# Mutating a minibinder against a GreA/GreB domain protein

The target is the transcription elongation factor GreA/GreB C-terminal domain-containing protein from Bdellovibrionota.

Target sequence: MKKEILDQLLSKVRTELASIIEASESAKSYVRDGDIKSDGKYDTRGIEAGYLAGAQERRVEELKLELQMIEEIPLREFSSDEEGAIGCLVDIEFNNQVRKYFVAPTAGGTLLKVGDETILVISTFSPIGDGVLGNKVGDEFELETPNETRLYKVQAIC

Starting binder: RRRKIIDAVREVIGQMPPGEAPRANPVFRAWLADGDEDEPLDPETRVEWRKVQLQVFRLLLRRR

The predicted pose of the binder on its target:
Amino acid sequence: MKKEILDQLLSKVRTELASIIEASESAKSYVRDGDIKSDGKYDTRGIEAGYLAGAQERRVEELKLELQMIEEIPLREFSSDEEGAIGCLVDIEFNNQVRKYFVAPTAGGTLLKVGDETILVISTFSPIGDGVLGNKVGDEFELETPNETRLYKVQAIC
Amino acid sequence: RRRKIIDAVREVIGQMPPGEAPRANPVFRAWLADGDEDEPLDPETRVEWRKVQLQVFRLLLRRR
């Protein structure tokens, strides 16, 4: 299960990275290859392409950092008496409903289908992801929202 | 209560040179103060945030 989760995350990031690199190289090529005469004539497409290339380069840099983090997630099994940590699968109960989460340093909000299971990736930097850290099966943690304090129960860790 | 990850983020940012730390960015300051769930939308700030996340992540792995 976890290997497939990591493979799907890697695939999603690598695919997006490849797409953005191609778009960024296209925009940079247009700027470099644009023979825009400076004497009162300029190609607004060249200016827009230059701006787009800059933003896409930042996105490429961001995705490379995310890829590094996903590649460094430990692939291991957790025993039922371990504390939640990055790389765990965790079942969390809220309002009598149990959801299965994968705790990762990034890619929070990603919904994965693995076999018949639906897994929600949660970031360690999110409130729920942080709540799992240092808690064991049977432990509870609270999350304050603007409207209420929510009580979460750790039902399983693997 | 204060989230454990906020303390780790503060530790990493506190070790950065002045002027390179993202402390002046309002989104990062809000996140440090109370753990804002929203990520920065601006591309350069997102890159800086990812750099901090990577450092915090590696710090947490070493403490295990």

All structures and binding effects here are computed, not measured.

## Step 1: P43->W

The binder's P43, in helix 3, rests against target R58. The P43->W mutant is predicted to bind much as its parent, the starting design, does, so it is not kept. Tryptophan lies against the same arginine, and its larger ring apparently finds little extra to hold.

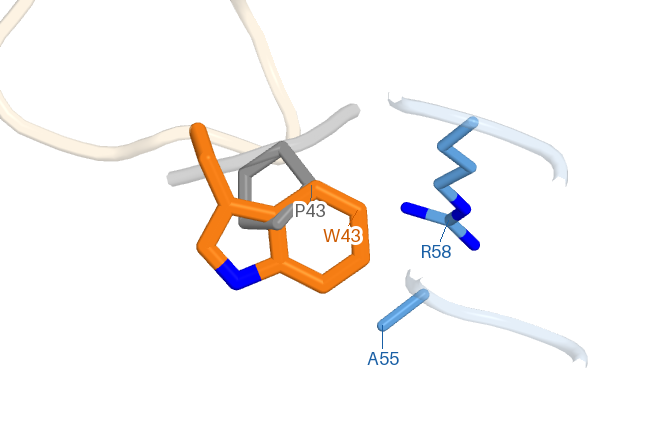
P43->W beside target A55 and R58, with the old side chain gray, the new one orange and target residues blue. Here and below, any dashes link polar atoms that lie close in one sampled model; only those that persist from model to model count as bonds in the text.

## Step 2: V47->H

One turn along, the binder's V47 nestles among target R58, E61 and E62. The V47->H variant binds worse in the model. Histidine keeps only the E61 contact, and binder K51 loses hold of target E61 and L65. The polar ring probably fits poorly in a space suited to a compact side chain.

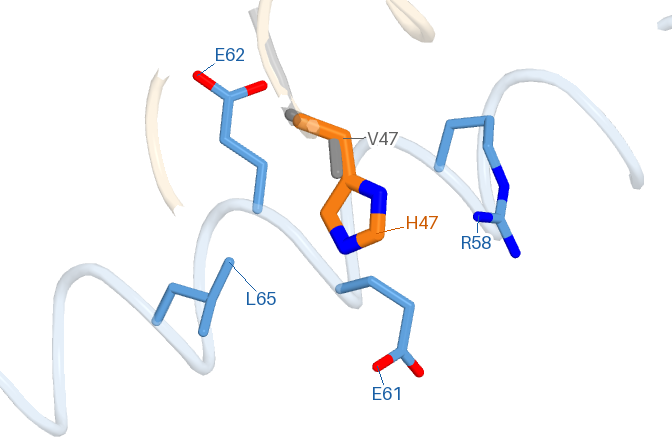
V47->H among target R58, E61, E62 and L65.

## Step 3: R1->E

R1, at the binder's N-terminus, makes no lasting contact with the target. My read on the R1->E prediction: probably no real difference in affinity, and the parent stays. Glutamate only grazes target F141 and E142, so this end seems too loosely engaged for a charge reversal to matter.

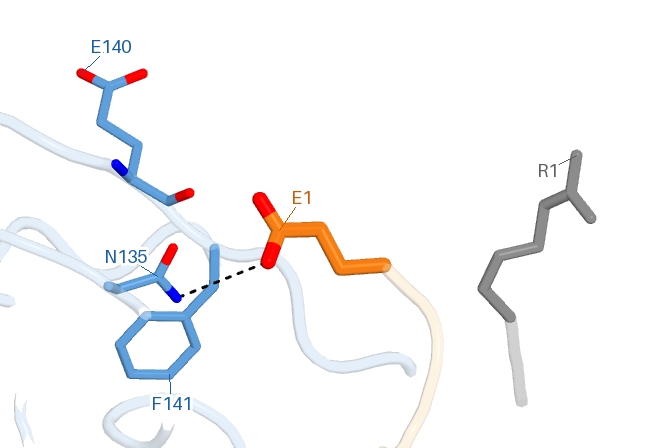
R1->E near target N135, E140 and F141, with the old binder overlaid on the new pose.

## Step 4: D36->W

D36 sits in a binder loop with no stable partner on the target. With D36->W, the binder is predicted to grip better, and it becomes the parent. Tryptophan reaches target F125, which binder I5, V9, W49, Q53 and V56 already surround. Covering more of that hydrophobic ring is the likely benefit.

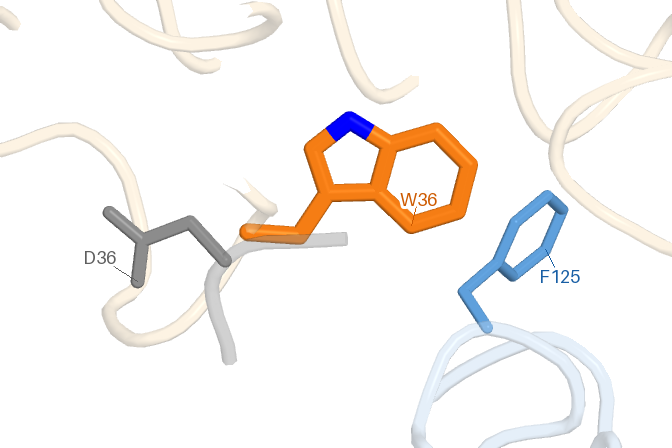
D36->W with target F125.

## Step 5: R50->K

In binder helix 3, R50 forms salt bridges with target E62 and E66 and lies against L65. The R50->K mutant is expected to bind far less avidly than the parent. Lysine hydrogen-bonds to target T106 but makes neither bridge, the pose shifts, and binder I5 loses target F125 and D130. Charge alone seems insufficient; spanning both glutamates probably takes arginine's reach and broad guanidinium group.

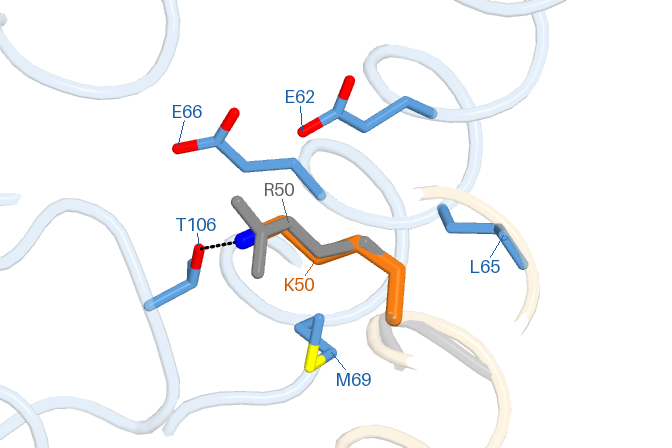
R50->K among target E62, L65, E66, M69 and T106.

## Step 6: R3->S

R3, in binder helix 1, only brushes target D130 in this parent. The R3->S variant is computed to bind about as well and is set aside. Serine hydrogen-bonds to D130, but such a bond may do little more than replace one to water.

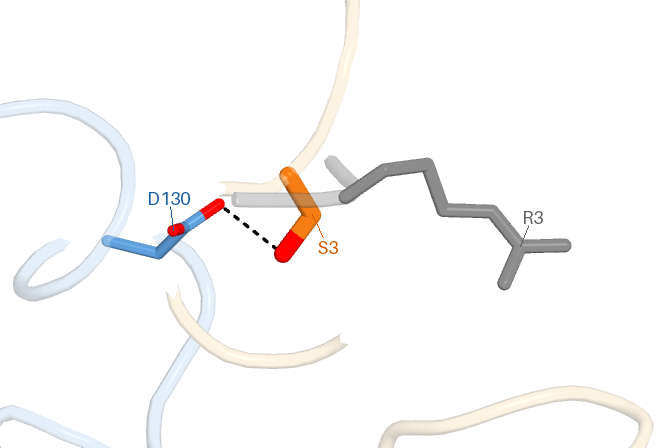
R3->S beside target D130.

## Step 7: I5->M

Also in helix 1, the binder's I5 sits against target T124, F125 and D130, and its backbone hydrogen-bonds to D130. I read the I5->M model as a probable large loss in affinity. Methionine finds no lasting contact and the binder shifts: its V9, W36 and W49 leave target F125, while its W31 and L32 move in. Branched isoleucine may seat this hydrophobic cluster in a way flexible methionine cannot.

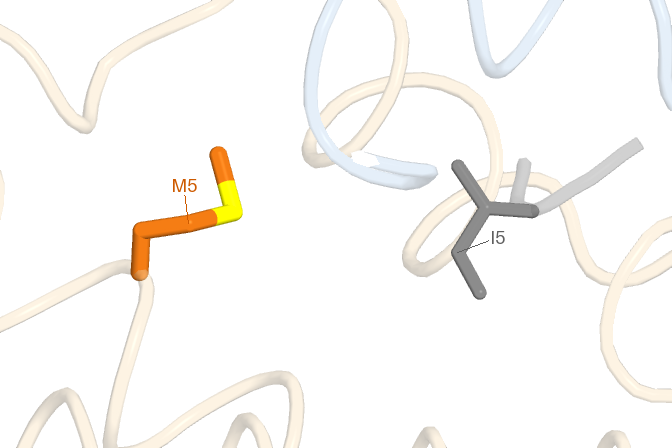
I5->M, with the old binder overlaid on the new pose and no target residue near enough to draw.

## Step 8: F57->Y

F57, in binder helix 3, occupies a largely hydrophobic pocket formed by target M69, E72, I73, I86 and P105. With F57->Y, the modelled grip is worse. Tyrosine keeps those neighbours and adds hydrogen bonds to the backbone of M69, E72 and I73. I suspect these do not repay the cost of stripping water from the hydroxyl and fitting it in.

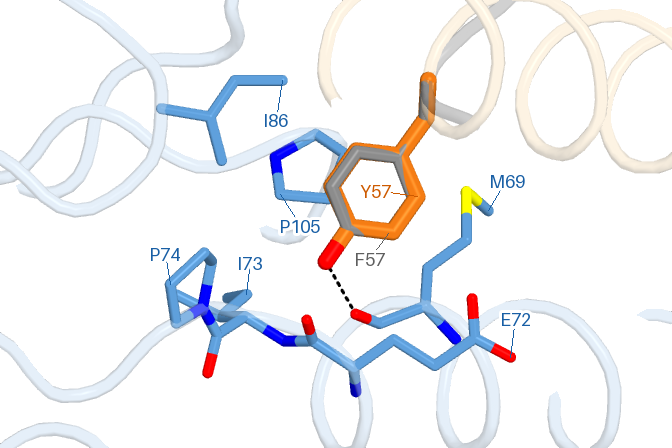
F57->Y among target M69, E72, I73, P74, I86 and P105.

## Step 9: R50->Y

Back at binder R50, the parent bridges target E62 and E66. The R50->Y mutant is predicted to bind less avidly. Tyrosine lies against target E62 and L65 but loses E66 and cannot form salt bridges. As with lysine, the missing bridges are the likely cause.

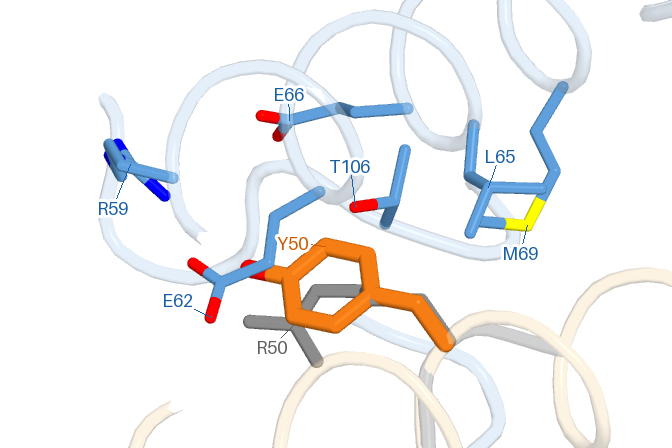
R50->Y with target residues including E62, L65 and E66.

## Step 10: K4->G

K4, in binder helix 1, hydrogen-bonds to the backbone of target L133. The K4->G variant binds worse in the prediction. Glycine loses that bond and merely skims target D130, although binder W36 gains contacts nearby. Glycine's flexibility may also loosen the helix that positions binder I5.

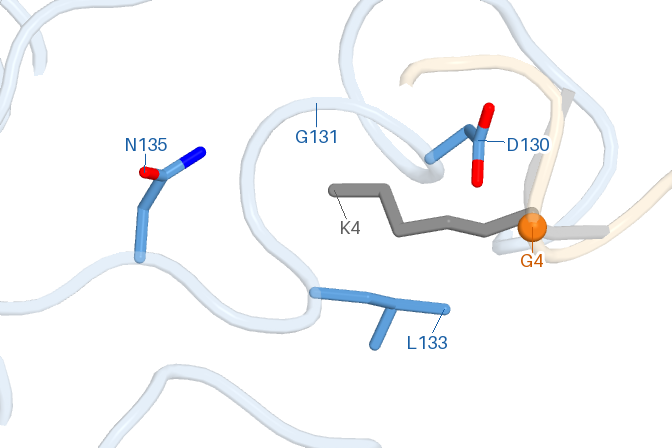
K4->G near target D130, G131, L133 and N135.

## Step 11: L54->E

The binder's L54, in helix 3, leans on target Q68 and M69. For L54->E, the calculation points to a probable loss in affinity. Glutamate hydrogen-bonds to Q68 and still touches M69, while binder K51 slips off target L65. A carboxylate is presumably a poor substitute for leucine on this partly nonpolar surface.

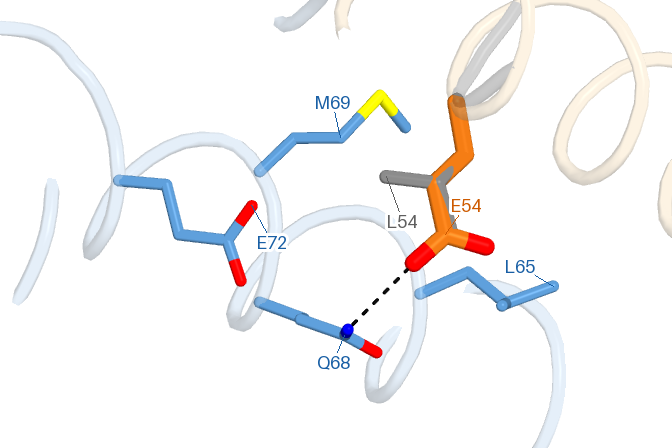
L54->E among target L65, Q68, M69 and E72.

## Step 12: K51->V

K51, in binder helix 3, makes a salt bridge with target E61 and touches L65. With K51->V, the binder is predicted to grip better, so the parent now carries D36->W + K51->V. Valine gives up the bridge but keeps L65, and the distant binder R2 picks up target F125, S126 and D130. A small nonpolar group may suit L65 better, though I cannot separate that from the remote changes.

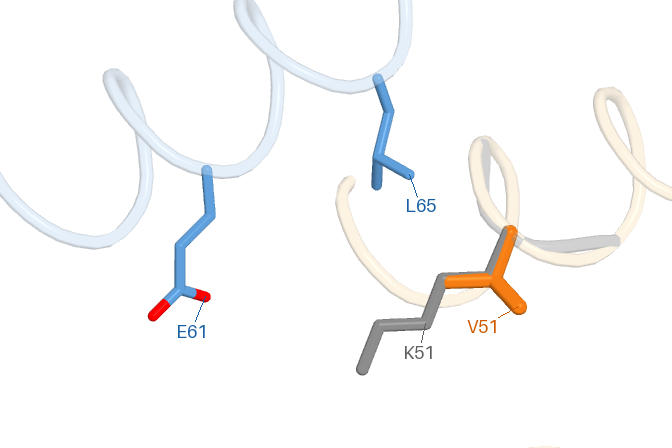
K51->V beside target E61 and L65.

## Step 13: R3->S

In the new parent, the backbone of binder R3 hydrogen-bonds to target D130. Here the R3->S mutant is expected to bind less avidly. Serine again bonds to D130, and binder R2 loses target F125, S126 and P127. The same mutation was neutral in step 6, so the background seems to matter, but the contacts do not establish why.

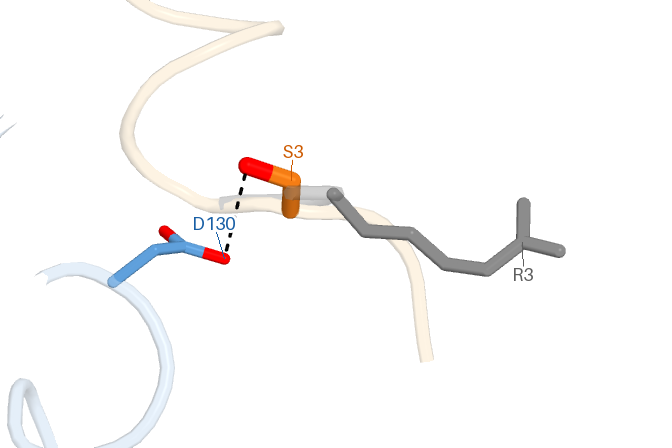
R3->S next to target D130.

## Step 14: V56->T

V56, in binder helix 3, touches target F125. The V56->T variant binds about as well in the model and is not carried forward. Threonine keeps the contact, probably because it shares valine's branched shape. Binder R2 and R3 lose their hydrogen bonds to the target at no evident cost.

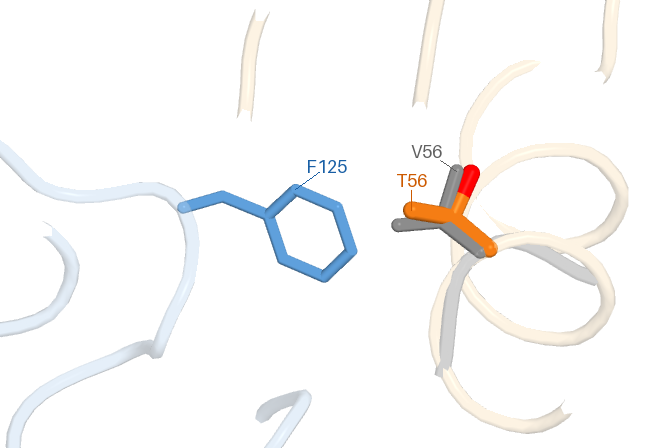
V56->T with target F125.

## Step 15: R2->P

In the binder's N-terminal loop, R2 hydrogen-bonds to the backbone of target F125 and lies along S126, P127 and D130. My read on R2->P: probably no real change in predicted affinity, so the parent stands. Proline makes no persistent contact, which suggests that the arginine's interactions contribute little.

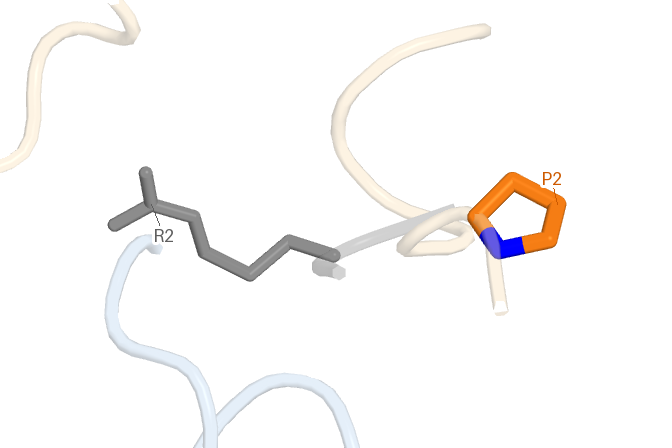
R2->P, with the old binder overlaid on the new pose and no target residue within drawing range.

## Step 16: Q53->F

The binder's Q53, in helix 3, touches both target M69 and F125. With Q53->F, the computed grip is far worse. Phenylalanine retains F125 but loses M69, and binder R2 sheds contacts too. A rigid ring is probably too bulky where slender glutamine links the two target patches.

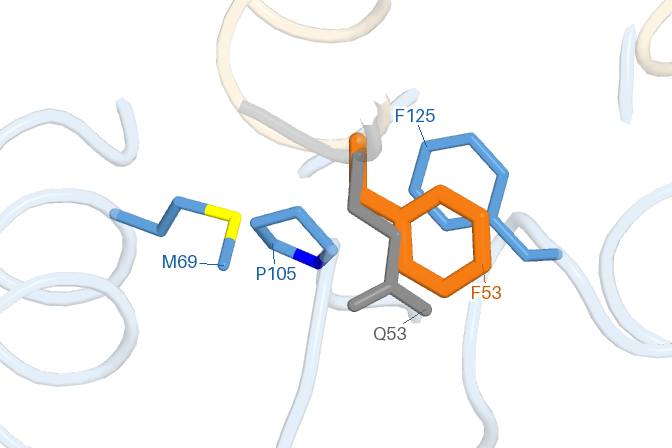
Q53->F among target M69, P105 and F125.

## Step 17: R58->Y

The binder's own R58, in helix 3, forms a salt bridge with target E72. The R58->Y mutant is predicted to bind less avidly than the parent. Tyrosine hydrogen-bonds to target Q68 and E72, and the binder's N-terminal contacts rearrange. Neutral hydrogen bonds apparently do not replace the charge pair.

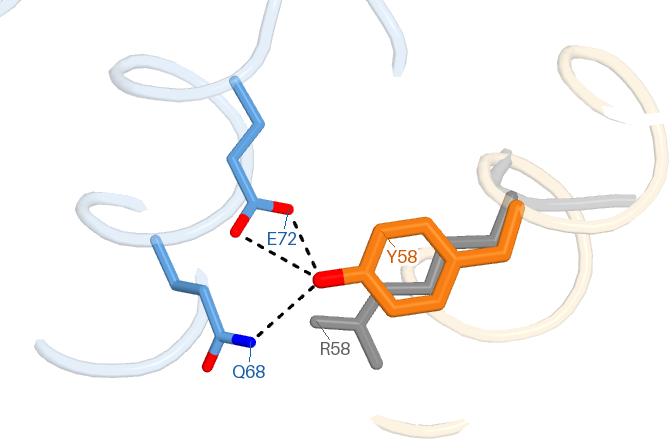
R58->Y beside target Q68 and E72.

## What this target wants from a binder

The best design is D36->W + K51->V, which is predicted to bind better than the start, with a confidently modelled interface.

Final binder: RRRKIIDAVREVIGQMPPGEAPRANPVFRAWLADGWEDEPLDPETRVEWRVVQLQVFRLLLRRR

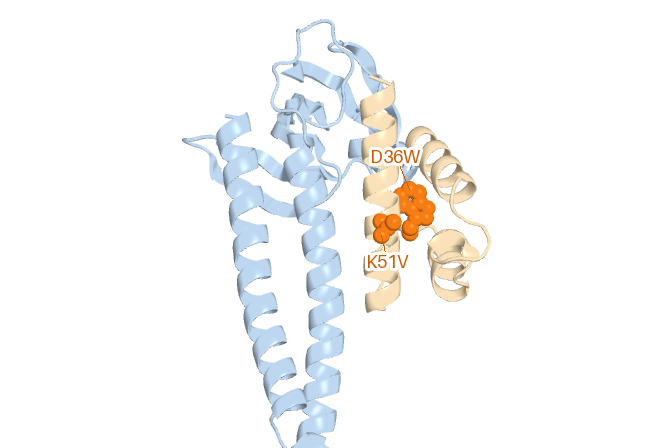
The final complex, with the target pale blue, the binder pale orange and the side chains that differ from the start as orange spheres.

The predictions favor a binder that lays helix 3 along the target's acidic helix, with arginine at 50 for target E62 and E66 and arginine at 58 for target E72. Along the same binder face they favor aliphatic side chains (V47, V51 and L54), slim Q53, and F57 in the pocket between target M69, I73, I86 and P105. The salt bridge to target E61 appears dispensable.

Around target F125, they favor a hydrophobic cluster seated by binder I5, with its neighbour K4 bonding to the target backbone. Tryptophan at binder 36 helps when introduced, although its F125 contact is not a steady feature of the final model. Binder positions 1, 2, 43 and 56 tolerate the mutations tried, while position 3 depends on the background.

The models argue most strongly against lysine at binder 50, methionine at 5 and phenylalanine at 53. They also disfavor glycine at 4, histidine at 47, tyrosine at 50, and trading nonpolar packing or a salt bridge for new hydrogen bonds at 54, 57 or 58.